Engineer: The target is a DNA-binding protein from Bacillales, possibly one domain of it: MANGTIIIPGMGDQTDADKISRALHDTWGIRSAEVALDRKEAVVAYDELAASMRDFQQAVLDLGFEIKTGDGESIESFHDWHLEDK

The starting nanobody, numbered sequentially along its chain, is: QVQLVESGGSLVQPGGSLRLSCAASGRTDSIYAMGWFRQAPGKEREFVAAINRSGSYTNYADSAKGRFTLSRDNTKNTVYLQMNSLKPDDTAVYYCAAGQTGFLSPTAEDWAYWGQGTQVTVSS

Structure prediction before any mutation:
């Protein structure tokens, strides 16, 4: 089991937080999700044999939110760093 | 704050079919999974099947695979367990459960809300 954090600066109210929570809880491999409106974050715990953080990040991106995972620099989401398509 | 009402339990002959229903009401906005457990006399409650909120994923116990199908009607907050090819070993009280995460856990302790149960009896 693994966990990770998604930073979602555009999560503006509880309606946004509820949408994000539903999307994360509907994604295969989810074990638990905590969406914190005050911190603009979602923390997921998941089955790493079934899913990766990419899957949960994509679920949030599909709702129309931008995400960040930064370390020392304010960098765009993991989505921007994936190889294009299939 | 969530109420679960099961229906459809009955007496059936081996090889027969039954369809169980569970309707959820109350504060269902935080319910992300629904499922079925069963408990036979003298045995521990065991997992049967579960489905997530959208209906996109299911989990079945080995004893249910191939014979039971779990589905949901999103317009009615209701899940259905279609049970085919019933065996005497399927005799139990069947309980509906609802979860506050999308995890389709086979562990009863992970489920937050429970119905009253409906009796299924398969005569040998």
């Amino acid at each position: 089991m693994a966990n990770g954090t998604i930073i979602i600066p555009g999560m503006g109210d509880q309606t946004d937080a509820d949408k994000i929570s539903r999307a994360l809880h509907d994604t295969w491999g989810i074990r638990s999700a905590e969406v914190a409106l005050d911190r603009k974050e979602a923390v997921v715990a998941y089955d790493e044999l079934a899913a990766s953080m990419r899957d949960f990040q994509q679920a949030v991106l599909d709702l129309g939110f931008e995400i960040k995972t930064g370390d020392g620099e304010s960098i765009e989401s993991f989505h921007d760093w994936h190889l294009e398509d299939k | 704050q969530v109420q679960l009402v099961e229906s459809g339990g009955s007496l059936v002959q081996p090889g027969g079919s039954l369809r169980l229903s569970c309707a959820a009401s109350g504060r269902t906005d935080s319910i992300y999974a629904m499922g079925w457990f069963r408990q036979a006399p003298g045995k521990e409650r065991e997992f049967v099947a579960a489905i997530n909120r959208s209906g996109s994923y299911t989990n079945y116990a080995d004893s249910a695979k191939g014979r039971f199908t779990l589905s949901r009607d999103n317009t009615k907050n209701t899940v259905y367990l279609q049970m085919n090819s019933l065996k005497p070993d399927d005799t139990a009280v069947y309980y509906c459960a609802a979860g506050q995460t999308g995890f389709l856990s086979p562990t009863a302790e992970d489920w937050a809300y429970w119905g009253q149960g409906t009796q299924v009896t398969v005569s040998s």

Analyst: All structures and binding effects here come from computation, and none has been measured.

Engineer: What does Y57H+T101N+G102I do to the nanobody?

Analyst: It ranks far worse than the start, which remains the incumbent, our best design so far. The binder's Y57 rests against target T27 and W28, while its T101 touches target H25 and its G102 makes a backbone hydrogen bond to that histidine. Isoleucine may crowd this close approach, but the variant has no reliable pose to confirm it.

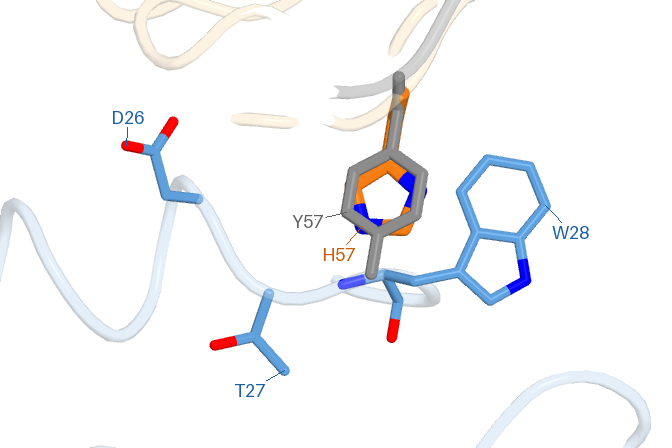
Y57H is laid onto the incumbent's pose near target D26, T27 and W28, with the old side chain gray, the new one orange and target residues blue. Only one of the repeated predictions is pictured each time, with dashes for its possible hydrogen bonds; the text goes by what most predictions agree on, which may be fewer bonds.

Engineer: How about Y32H+R53E?

Analyst: That pair is expected to hurt. In the binder's CDR1, Y32 hydrogen-bonds to target S21 and lies against R22 and H25 on the same helix. Binder R53, in CDR2, also touches target R22. Glutamate might seem a natural partner for that arginine, but the variant's placement is uncertain, so its contacts cannot explain the result.

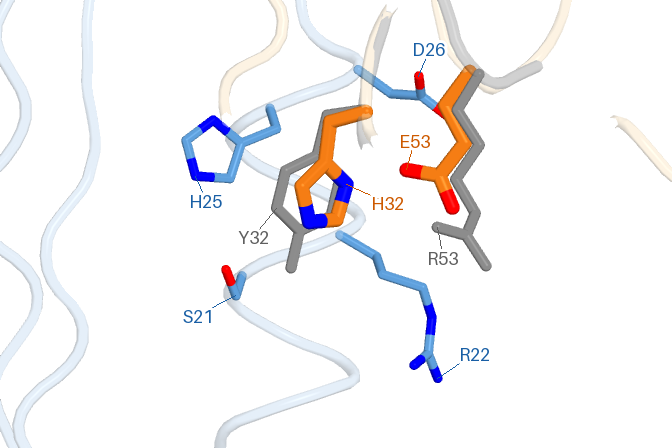
Y32H+R53E is overlaid on the incumbent's pose beside target S21, R22, H25 and D26.

Engineer: And Y57W+G102R+F103L?

Analyst: Binding is predicted to weaken greatly, with no dependable pose. In CDR3, binder F103 lies against target R31, and leucine lacks the aromatic face that can suit an arginine. The step also adds bulk where the binder meets target H25 and W28, so the blame cannot be assigned.

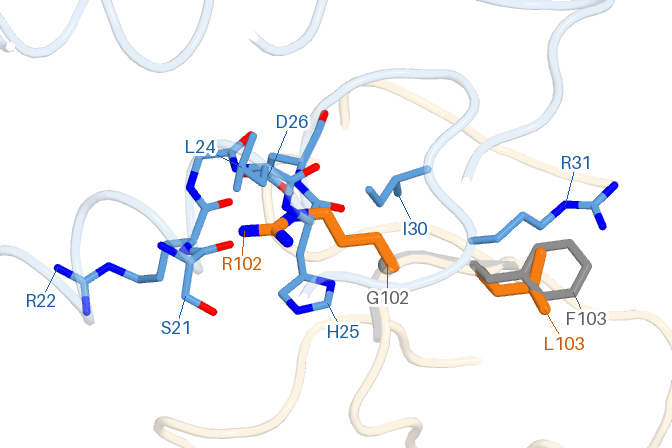
G102R+F103L is superimposed on the incumbent's pose near target H25, D26, I30 and R31.

Engineer: What happens with Y32S+Y57V+Q100Y?

Analyst: It ranks worse. Two binder tyrosines shrink, probably giving up packing against target R22, H25 and W28. Binder Q100 only grazes target H25, and whether a tyrosine there adds contact is unresolved.

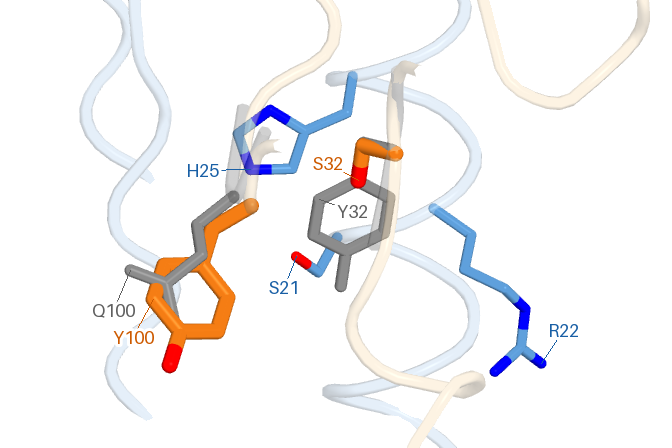
Y32S+Q100Y is laid onto the incumbent's pose by target S21, R22 and H25.

Engineer: Where does G102Q+F103E land?

Analyst: It ranks far worse than the incumbent. Glutamate could in principle pair with target R31, but no trustworthy arrangement emerges. Losing the binder's ring, or putting a side chain on its glycine next to target H25, may outweigh any attraction.

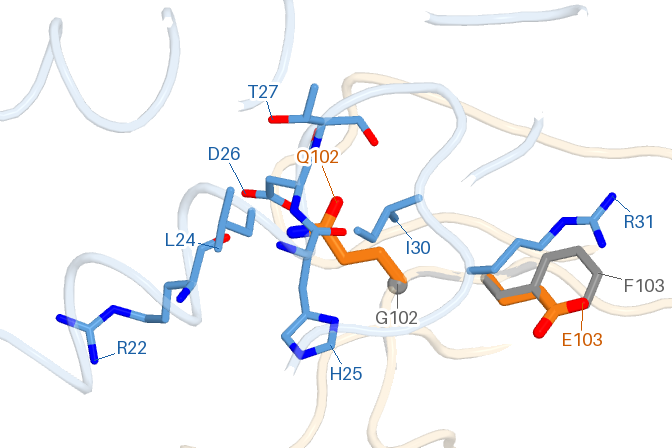
G102Q+F103E is overlaid on the incumbent's pose around target H25, I30 and R31.

Engineer: What about T58I+T101S+F103Y?

Analyst: This step is expected to hurt badly. Binder T58 has no steady target contact, T101S removes a methyl group near target H25, and F103Y adds a hydroxyl near target R31. These look like modest changes at the interface, and with the new pose uncertain, the size of the loss is unexplained.

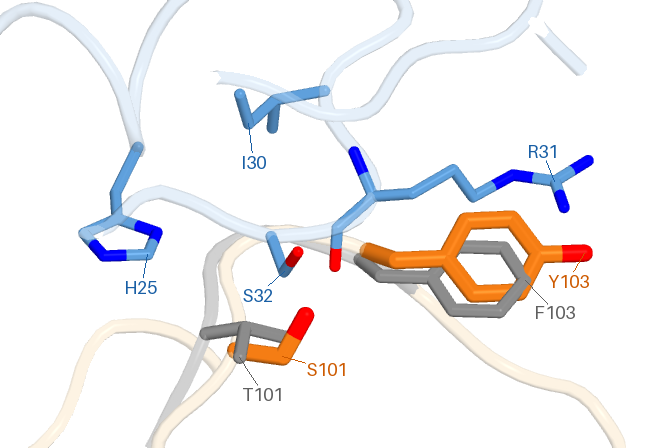
T101S+F103Y is set on the incumbent's pose near target H25, I30, R31 and S32.

Engineer: How does N52R+R53N+T101V fare?

Analyst: It is predicted to weaken binding sharply. Binder N52 hydrogen-bonds to target D26, and arginine, despite its complementary charge, may be too long for that spot. The other swaps shorten the side chain against target R22 and remove a hydroxyl near target H25. The variant cannot be placed reliably.

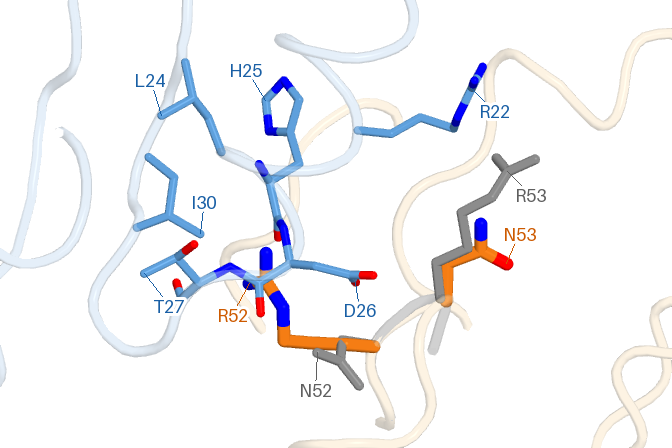
N52R+R53N is superimposed on the incumbent's pose beside target R22, H25 and D26.

Engineer: And S54L+Q100D+L104A?

Analyst: That ranks far worse, with no clear docking position. Binder S54 engages target D26 through both a backbone and a side-chain hydrogen bond, and leucine has no hydroxyl to offer. That is a plausible cause, since binder Q100 and L104 make little or no steady contact, though they could help shape CDR3.

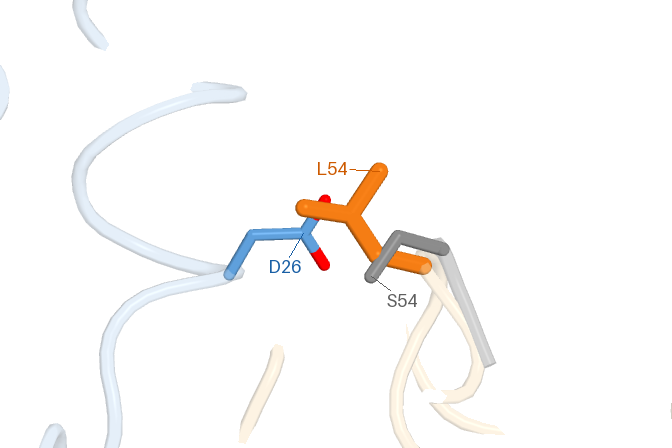
S54L is laid onto the incumbent's pose next to target D26.

Engineer: What comes of N52E+R53E?

Analyst: Predicted binding weakens a great deal. The binder trades its hydrogen-bond donor at 52 and its arginine at 53 for two acids near target D26. Repulsion is a reasonable inference, although the new contacts are unknown.

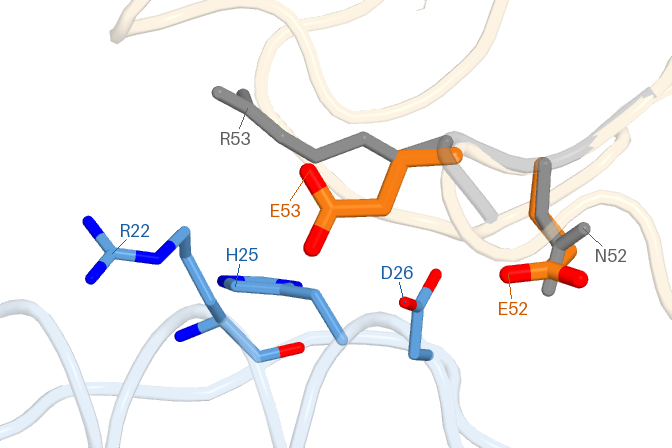
N52E+R53E is overlaid on the incumbent's pose near target R22, H25 and D26.

Engineer: How does S56T+F103R compare?

Analyst: It is expected to hurt severely, and no firm pose results. Binder S56 only brushes target D26. The likelier problem is F103R, which replaces the ring against target R31 with another positive charge.

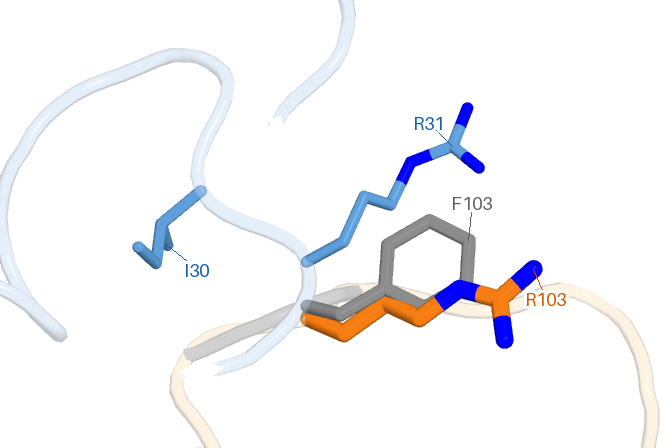
F103R is set on the incumbent's pose beside target I30 and R31.

Engineer: What about Y32L+N52Q+S54R?

Analyst: It ranks worse, so the start is still the incumbent. Leucine cannot reproduce the binder tyrosine's hydrogen bond to target S21. The other swaps lengthen two side chains that bond to target D26, perhaps spoiling their geometry, but the variant's position is too uncertain to tell.

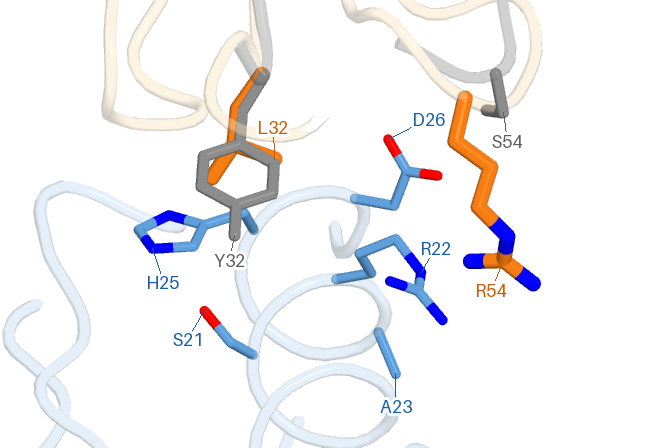
Y32L+S54R is superimposed on the incumbent's pose by target S21, R22, H25 and D26.

Engineer: And R53W+S56R+F103Y?

Analyst: This is predicted to strengthen binding greatly, and all three swaps pass into the new incumbent. Binder W53 keeps the packing against target R22 and adds a backbone hydrogen bond to target D26. Binder D29 and I31 also gain backbone hydrogen bonds to target R22. An indole plausibly suits that arginine better than a second positive charge does. Binder Y103 still rests on target R31, and binder R56 has no steady contact in this model, but no single swap can claim the gain.

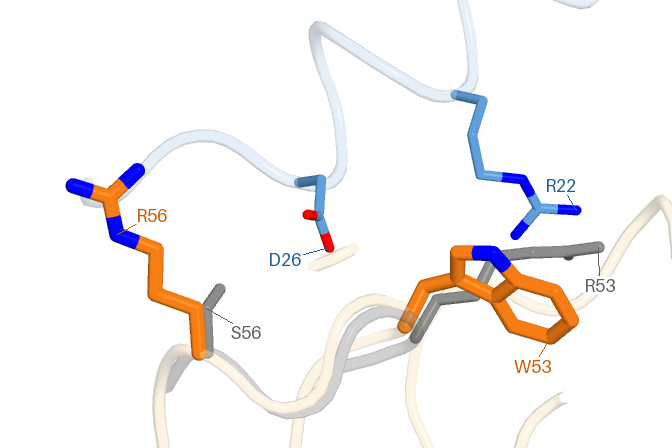
R53W+S56R is shown with target R22 and D26.

Engineer: From that incumbent, what does D29Y+Q100R+G102Y do?

Analyst: It ranks far worse and yields no reliable complex. Large rings arrive at two binder positions that make backbone hydrogen bonds, 29 to target R22 and 102 to target H25. Crowding at the former glycine would fit the earlier steps, though either other swap could contribute.

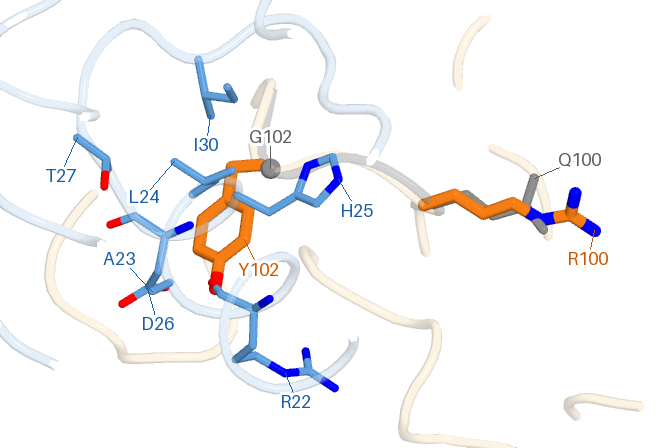
Q100R+G102Y is laid onto the incumbent's pose around target R22, H25, D26 and I30.

Engineer: How about S30D+Y32H?

Analyst: The pair is expected to help, and the result becomes the incumbent. Binder H32 keeps a ring against target R22 and H25, and hydrogen-bonds to target R22 where tyrosine bonds to S21. Binder position 30 has no steady contact before or after, though an acid might favor target R22 from a distance. Y32H also features in the losing pair with R53E, so either its context matters or the accompanying swaps drive the outcomes.

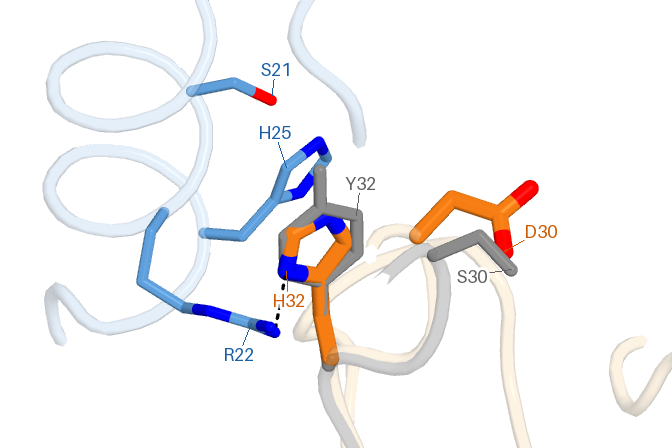
S30D+Y32H is shown with target S21, R22 and H25.

Engineer: What happens with D29I+H32Q+W53I?

Analyst: Binding is predicted to weaken greatly, so the incumbent stays. Binder D29 sits near the like-charged target D18, and isoleucine replaces that pairing with packing, but the backbone bond to target R22 disappears. Binder Q32 still bonds to target R22 and touches H25, yet no longer packs against the arginine. Binder I53 does pack there, but both it and S54 lose their backbone bonds to target D26. The rings may help hold these loops in place.

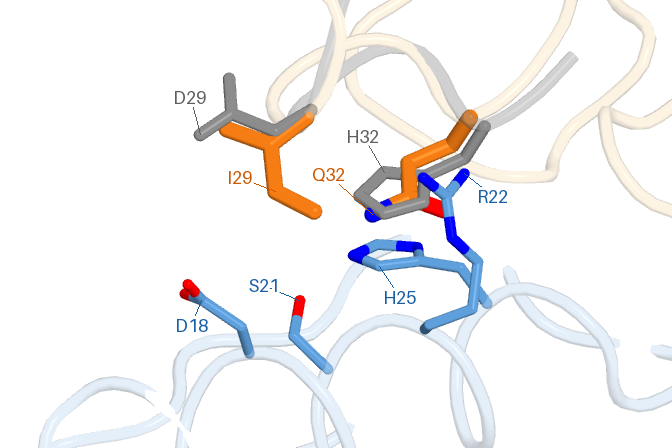
D29I+H32Q is shown with target D18, S21, R22 and H25.

Engineer: And R56E+G102T?

Analyst: That ranks far worse, without a dependable pose. In the current incumbent, binder R56 forms a salt bridge with target D26, which glutamate would probably repel. Threonine also puts a branched side chain close to target H25, so either swap could be responsible.

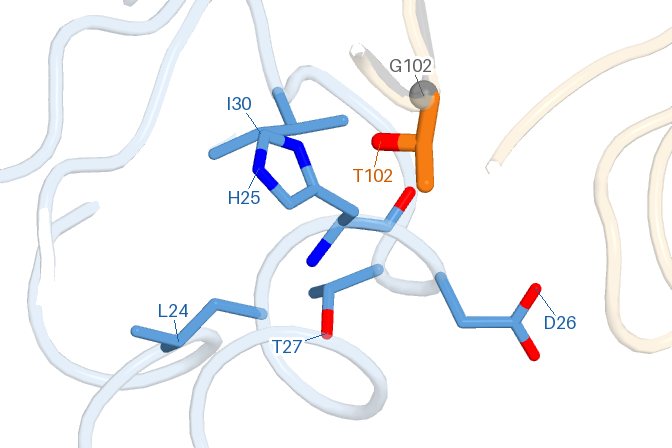
G102T is overlaid on the incumbent's pose near target L24, H25, D26, T27 and I30.

Engineer: Which design comes out best overall?

Analyst: The one carrying S30D+Y32H+R53W+S56R+F103Y ranks far better than the start and has a confidently predicted interface. Its sequence is: QVQLVESGGSLVQPGGSLRLSCAASGRTDDIHAMGWFRQAPGKEREFVAAINWSGRYTNYADSAKGRFTLSRDNTKNTVYLQMNSLKPDDTAVYYCAAGQTGYLSPTAEDWAYWGQGTQVTVSS

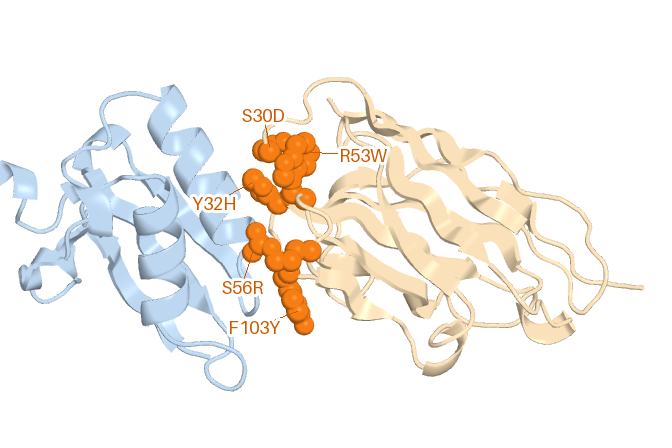
The whole final complex shows the target in pale blue, the binder in pale orange and the side chains that differ from the start as orange spheres.

Engineer: So what does this target want from a binder?

Analyst: The predictions favor rings and hydrogen bonds around the target helix bearing R22, H25 and D26. Target R22 takes packing from binder H32 and W53, plus backbone bonds from binder D29 and I31. Target D26 is met by the binder's short polar N52 and S54, a backbone bond from W53 and the positive R56. Beyond the helix, aromatic binder residues Y57 and Y103 cover target W28 and R31 respectively, while the binder's compact T101 touches target H25 and S32.

They also favor keeping glycine at binder 102, bonded to target H25, since every step replacing it ranks far worse. They disfavor acids facing target D26, longer side chains at binder 52 and 54, and losing the rings at binder 32, 53 and 103. Every step combines swaps, so each of these single-position preferences remains an inference.